Client: I have an antibody Fv designed against a bacterial Zn-ribbon domain-containing OB-fold protein.

The target sequence is: MNNAHALAGDPYVAAFPENLPFWEAAARGRLLLPRCADCGQAHWHPRAHCPYCRSEAVRWEEASGRGTIHACTVIRRPDSHCVLAYVQVEEGPLMMTNIIDAAPEDLHIGMAVRCDFRATAEGRHAPVFRPA

The starting design is: VH: EVQLQESGPSLVKPSQTLSLTCSVTGDSDSSGYWSWIRKFPGNKLEYMGYITDDGNAFYHPSLKSRISITRDTSKNQHYLQLSSVTTEDTATYYCANGSLSYWGEGTLVTVSA VL: DIVLTQSPATLSVTPGDSVSLSCRASQSIEYNLHWYQQKSHESPRLLIKYALFPASGIPSRFSGSGSGTDFTLSINSVETEDFGMYFCQQSYERLKTFGGGTKLEIK

How does it sit?

Consultant: All the structures and outcomes here are computed, with no experiment behind them. Numbering runs sequentially along each chain, not by an antibody scheme.

The light chain covers a largely nonpolar patch near the target's N-terminus. Light Tyr31 in CDR-L1 lies against target Ala4, Leu20 and Glu24, while light Lys49 and the CDR-L2 residues Tyr50, Leu52 and Phe53 spread from target Ala4 to Leu20. In CDR-L3, light Tyr92 meets target Arg59, and light Arg94 and Lys96 form salt bridges with target Asp38 and Glu56, respectively. Heavy Tyr33 touches target His49 and Glu56.

Client: Taking the best design so far as the parent each time, what happens with light tyrosine 31 to glutamate?

Consultant: That swap is predicted to be strongly deleterious. The tyrosine rests on target Ala4 and Leu20 and hydrogen-bonds to Glu24. With glutamate, the complex has no reliable modelled arrangement, so I cannot describe new contacts. Losing the ring probably hurts, and a negative charge near target Glu24 may add repulsion.

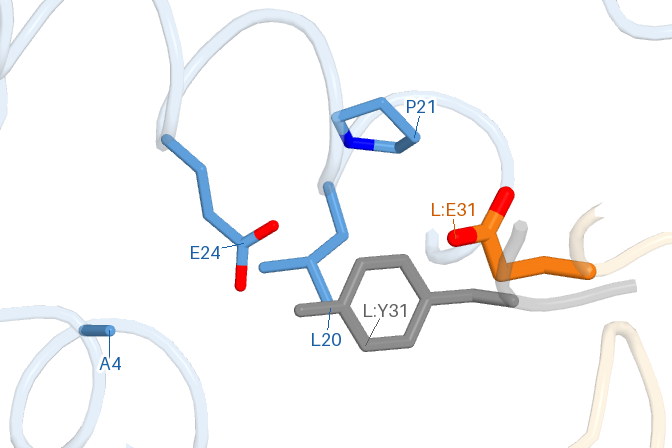
Light tyrosine 31 to glutamate near target Ala4, Leu20, Pro21 and Glu24, with the old side chain gray, the new one orange and target residues blue. These views use one predicted model apiece and draw its polar contacts as dashes; some don't hold up in repeat predictions, and the text doesn't count them.

Client: What about heavy glycine 32 to isoleucine, in CDR-H1?

Consultant: It is predicted to be beneficial, and becomes the parent. Glycine makes no lasting contact, whereas isoleucine sets a nonpolar side chain against target His49. Nearby, heavy Asp53 gains a salt bridge with target Arg54, and heavy Asp54 comes to lie against that arginine, though light Arg94 loses its packing on target Asp38. Filling the space seems to help the neighbouring loop settle.

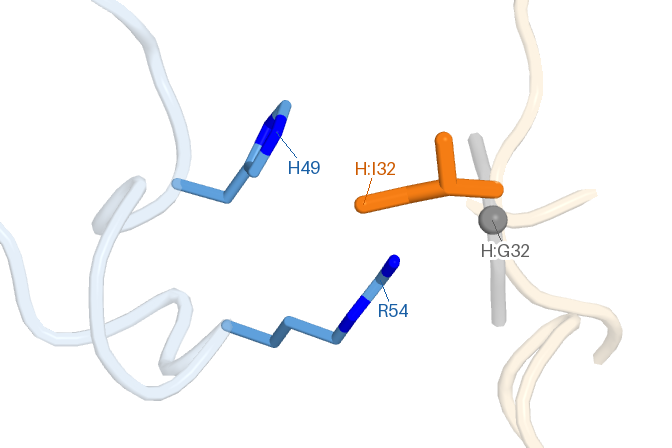
Heavy glycine 32 to isoleucine, with target His49 and Arg54.

Client: And light leucine 52 to valine?

Consultant: The prediction is deleterious, so leucine stays. It fits against Ala4 and Ala8 of a target helix, while valine only grazes those residues and Leu20. Alanines project very little, so the binder probably has to supply the reach, and valine is a carbon shorter.

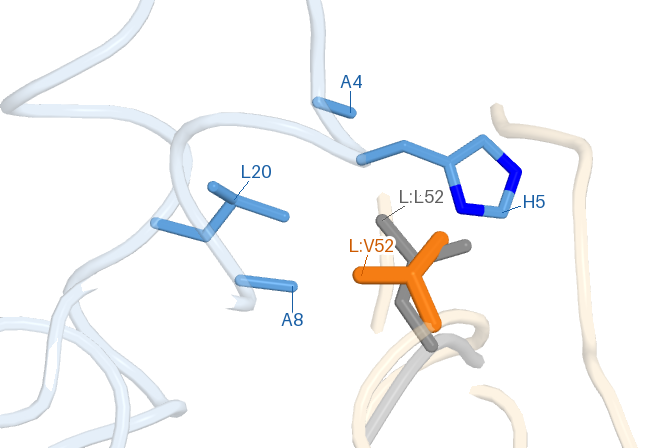
Light leucine 52 to valine, with target Ala4, His5, Ala8 and Leu20.

Client: How does light tyrosine 31 to valine fare?

Consultant: This is predicted to be highly deleterious. Valine touches target Pro21 but gives up the tyrosine's contacts with Ala4, Leu20 and Glu24, hydrogen bond included. Light Leu52 also leaves target Ala8, and heavy Asp54 stops packing on target Arg54. A new hydrogen bond from light Tyr92 to target Arg59 does not compensate. Together with the glutamate trial, this suggests the site needs both the ring's reach and its polar tip.

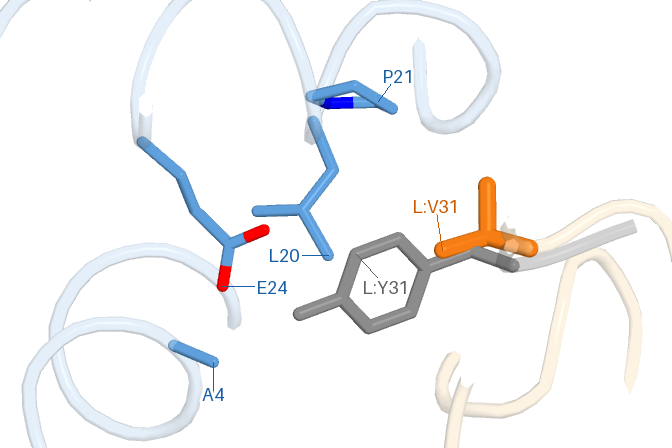
Light tyrosine 31 to valine, with target Ala4, Leu20, Pro21 and Glu24.

Client: What does heavy aspartate 54 to tryptophan do in CDR-H2?

Consultant: It is predicted to be beneficial, and is carried forward. The aspartate touches target Arg54 and forms a salt bridge with it. Tryptophan gives up that charge pairing but spreads across target Tyr52, Cys53 and Arg54. The broad ring probably buries enough surface to repay the loss, especially as heavy Asp53 still pairs with the arginine.

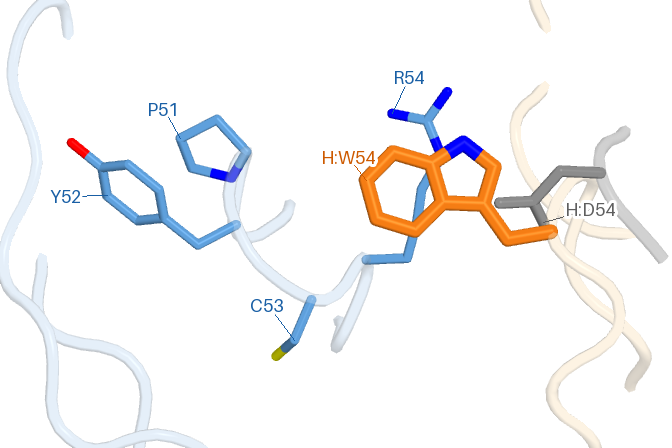
Heavy aspartate 54 to tryptophan, with target Pro51, Tyr52, Cys53 and Arg54.

Client: And next door, heavy aspartate 53 to asparagine?

Consultant: A deleterious effect is predicted, and the parent stands. Asparagine is similar in size but uncharged, and the salt bridge to target Arg54 disappears with no stable contact in its place. Heavy Ile32 also loses its contact with that arginine, and heavy Trp54 comes off target Tyr52 and Cys53. I infer that the charge pair holds the surrounding packing in position.

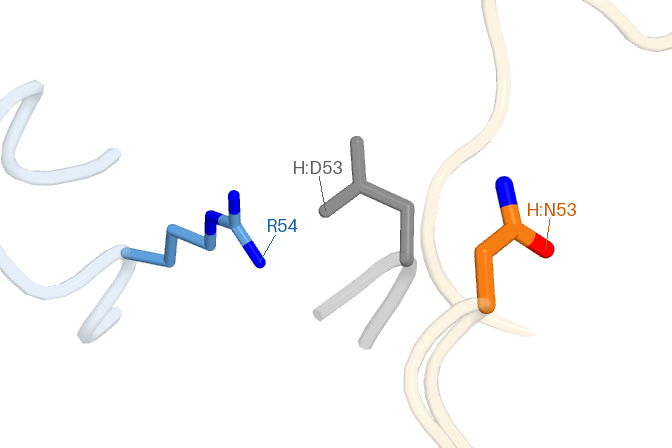
Heavy aspartate 53 to asparagine, with target Arg54.

Client: What about light glutamate 93 to aspartate, in CDR-L3?

Consultant: This swap is predicted to be beneficial, so it joins the parent. Both side chains are acidic and only brush target Arg59, and the other difference is that light Arg94 stops resting on target Glu56. The contacts do not explain the gain.

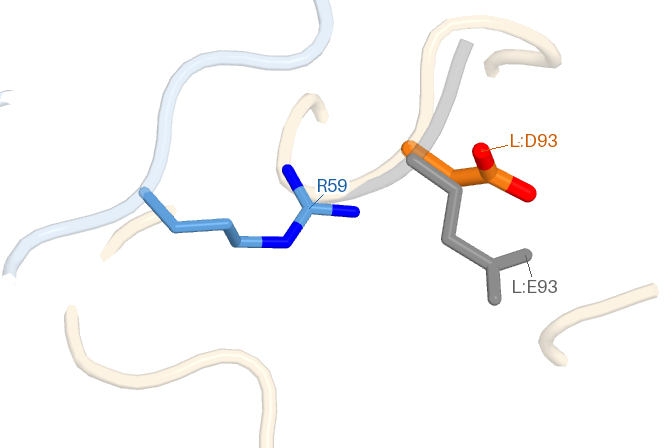
Light glutamate 93 to aspartate, with target Arg59.

Client: Heavy threonine 52 to leucine, in CDR-H2?

Consultant: Leucine is predicted to be severely deleterious there, so threonine remains. The threonine sits against target Arg54, but leucine keeps no consistent contact, and heavy Trp54 loses target Tyr52. A bulkier side chain without the hydroxyl may disturb how this loop fits around the arginine.

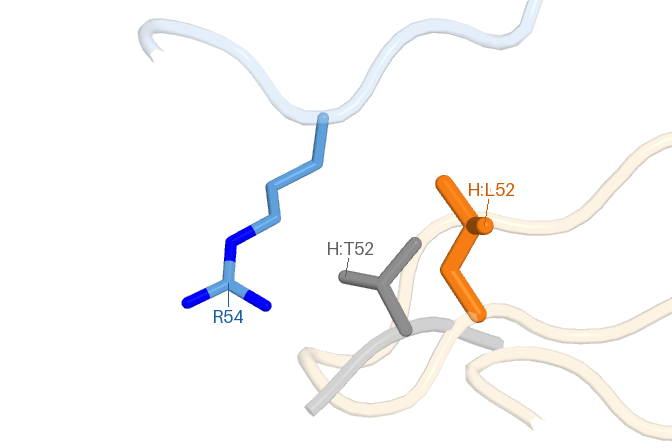
Heavy threonine 52 to leucine, with target Arg54.

Client: How about heavy serine 99 to lysine, in CDR-H3?

Consultant: It is predicted to be neutral, leaving the parent unchanged. Neither residue engages the target steadily, so the added length and positive charge apparently find no partner.

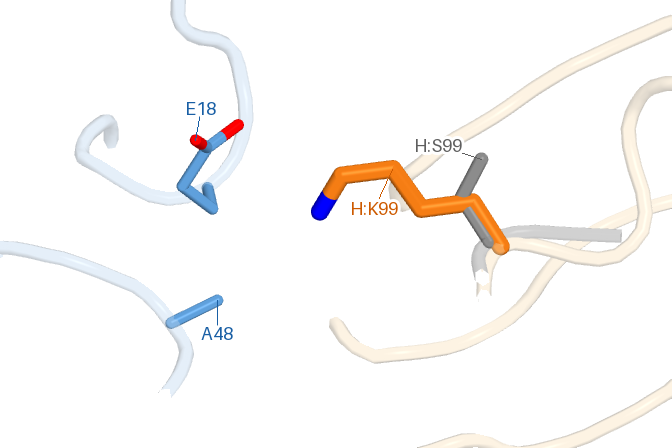
Heavy serine 99 to lysine, with target Glu18 and Ala48.

Client: And heavy isoleucine 32 to phenylalanine?

Consultant: That one is predicted to be deleterious, and isoleucine is kept. Both side chains contact target His49 and Arg54, but with phenylalanine, heavy Trp54 no longer lies on target Tyr52. Since glycine also ranks below isoleucine, the site seems to suit moderate bulk, with a ring perhaps nudging the adjacent loop aside.

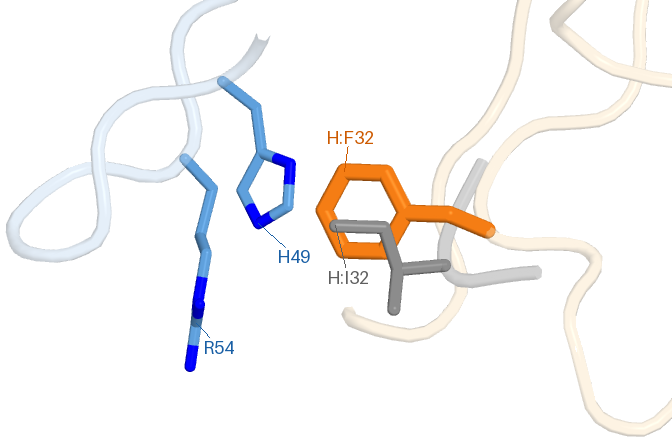
Heavy isoleucine 32 to phenylalanine, with target His49 and Arg54.

Client: What happens with heavy serine 99 to glycine?

Consultant: The predicted effect is neutral, and serine stays. Glycine, like serine, has no persistent contact with the target. With lysine making no real difference either, this side chain appears to contribute little to the interface.

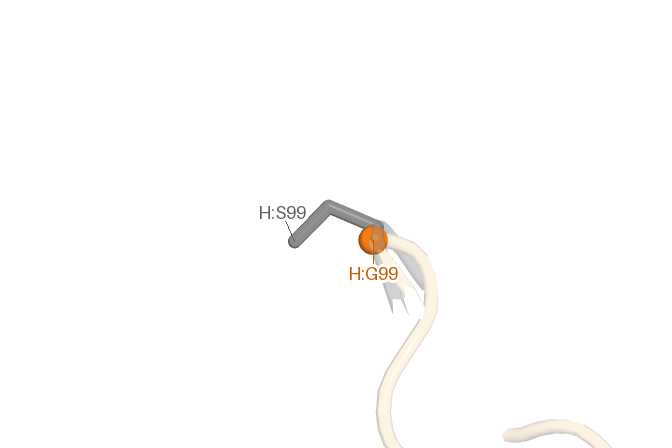
Heavy serine 99 to glycine, with no target residue close enough to be drawn.

Client: What about heavy aspartate 53 to asparagine, now that the parent carries light Asp93?

Consultant: Again it is predicted to be deleterious and is not kept. The salt bridge to target Arg54 goes, heavy Ile32 leaves that arginine, and heavy Trp54 leaves target Tyr52 and Cys53. The same losses in both trials support an anchoring role for the charge.

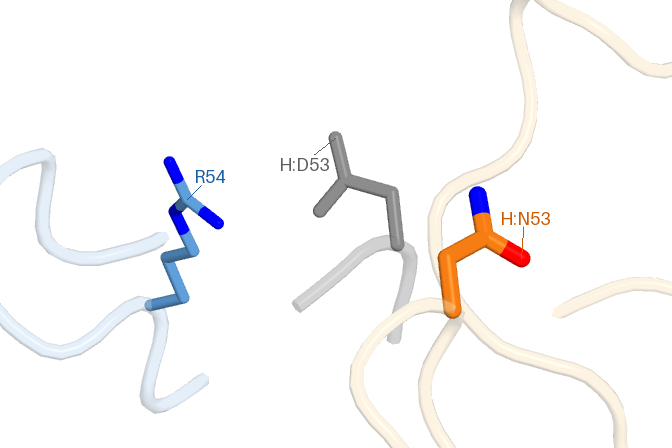
Heavy aspartate 53 to asparagine, shown beside target Arg54.

Client: Light phenylalanine 53 to methionine?

Consultant: The swap is predicted to be strongly deleterious. The phenylalanine nestles among target Ala8, Val13, Ala14, Pro17 and Leu20, and with methionine no dependable binding arrangement emerges. Methionine is also hydrophobic, so the ring's flat, rigid shape is probably what suits this patch. The parent keeps it.

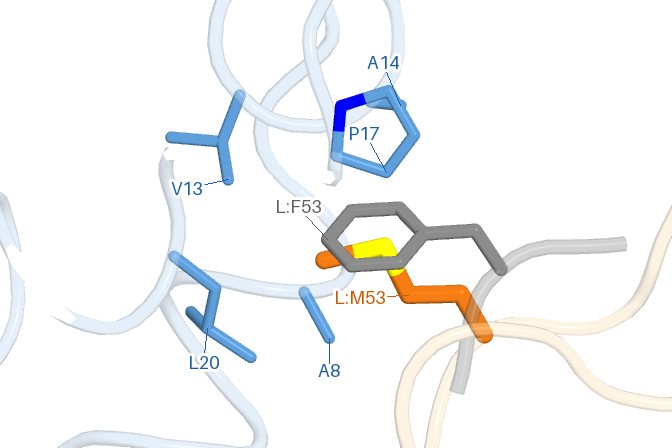
Light phenylalanine 53 to methionine, with target Ala8, Val13, Ala14, Pro17 and Leu20.

Client: And light tyrosine 50 to arginine?

Consultant: Arginine is predicted to be highly deleterious, and tyrosine stays. Both lie against target Pro17 and Glu18, but arginine gains no salt bridge with that glutamate. Elsewhere, heavy Trp54 loses target Tyr52, and light Arg94 loses its salt bridge with target Asp38. Aromatic rings stack well on proline, so replacing this one may shift the whole Fv.

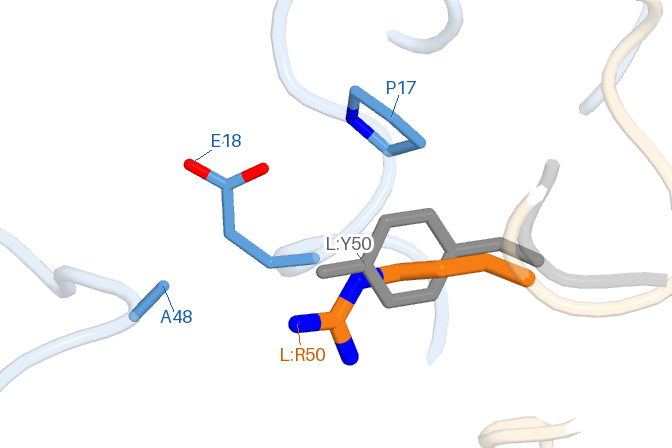
Light tyrosine 50 to arginine, with target Pro17, Glu18 and Ala48.

Client: What does heavy tyrosine 33 to glutamine do?

Consultant: It is predicted to be deleterious, so the parent holds. In the parent, this CDR-H1 tyrosine hydrogen-bonds to the backbone of target Arg54 and rests on target Glu56. Glutamine does the same, so the contacts leave the drop unexplained, though its greater flexibility could play a part.

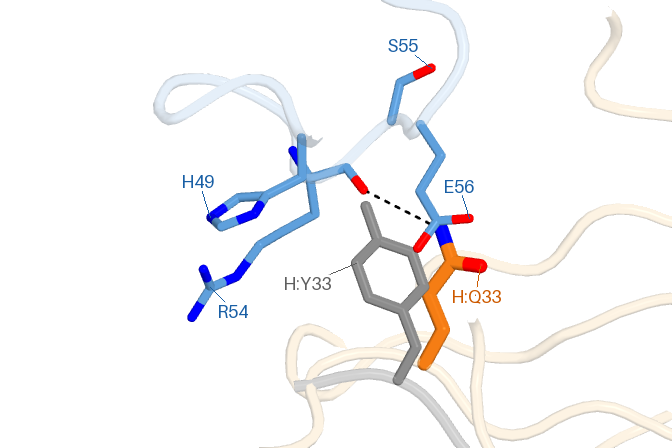
Heavy tyrosine 33 to glutamine, with target His49, Arg54, Ser55 and Glu56.

Client: Which design comes out best overall?

Consultant: The one combining heavy glycine 32 to isoleucine, heavy aspartate 54 to tryptophan and light glutamate 93 to aspartate. It is predicted to be far better than the start, with a confidently modelled interface.

Its sequence is: VH: EVQLQESGPSLVKPSQTLSLTCSVTGDSDSSIYWSWIRKFPGNKLEYMGYITDWGNAFYHPSLKSRISITRDTSKNQHYLQLSSVTTEDTATYYCANGSLSYWGEGTLVTVSA VL: DIVLTQSPATLSVTPGDSVSLSCRASQSIEYNLHWYQQKSHESPRLLIKYALFPASGIPSRFSGSGSGTDFTLSINSVETEDFGMYFCQQSYDRLKTFGGGTKLEIK

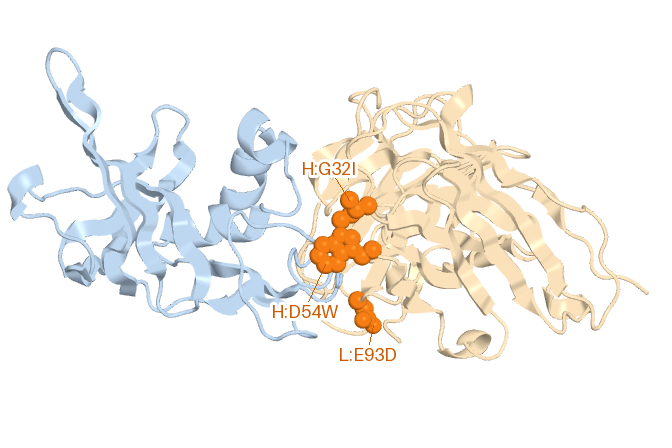
The whole final complex, with the target pale blue, the binder pale orange and side chains that differ from the start as orange spheres.

Client: So what does this target want from a binder?

Consultant: On the patch from target Ala4 to Glu24, the predictions favor aromatic rings and sufficient reach: light Phe53 among the nonpolar residues, light Tyr50 on target Pro17, light Tyr31 hydrogen-bonding to target Glu24, and light Leu52 against the helix alanines.

Around target Arg54, they favor a negative charge at heavy 53 surrounded by well-fitted packing: isoleucine at heavy 32, tyrosine at heavy 33, a compact threonine at heavy 52 and a broad tryptophan at heavy 54. Light Arg94 and Lys96 supply salt bridges to target Asp38 and Glu56, though no trial tests them directly. Aspartate is preferred at light 93 for unclear reasons, and heavy 99 tolerates both swaps tried.

The predictions argue against trading the contacting rings for flexible, small or charged side chains, shortening light Leu52, neutralizing heavy Asp53, or adding bulk beyond isoleucine at heavy 32 and threonine at heavy 52.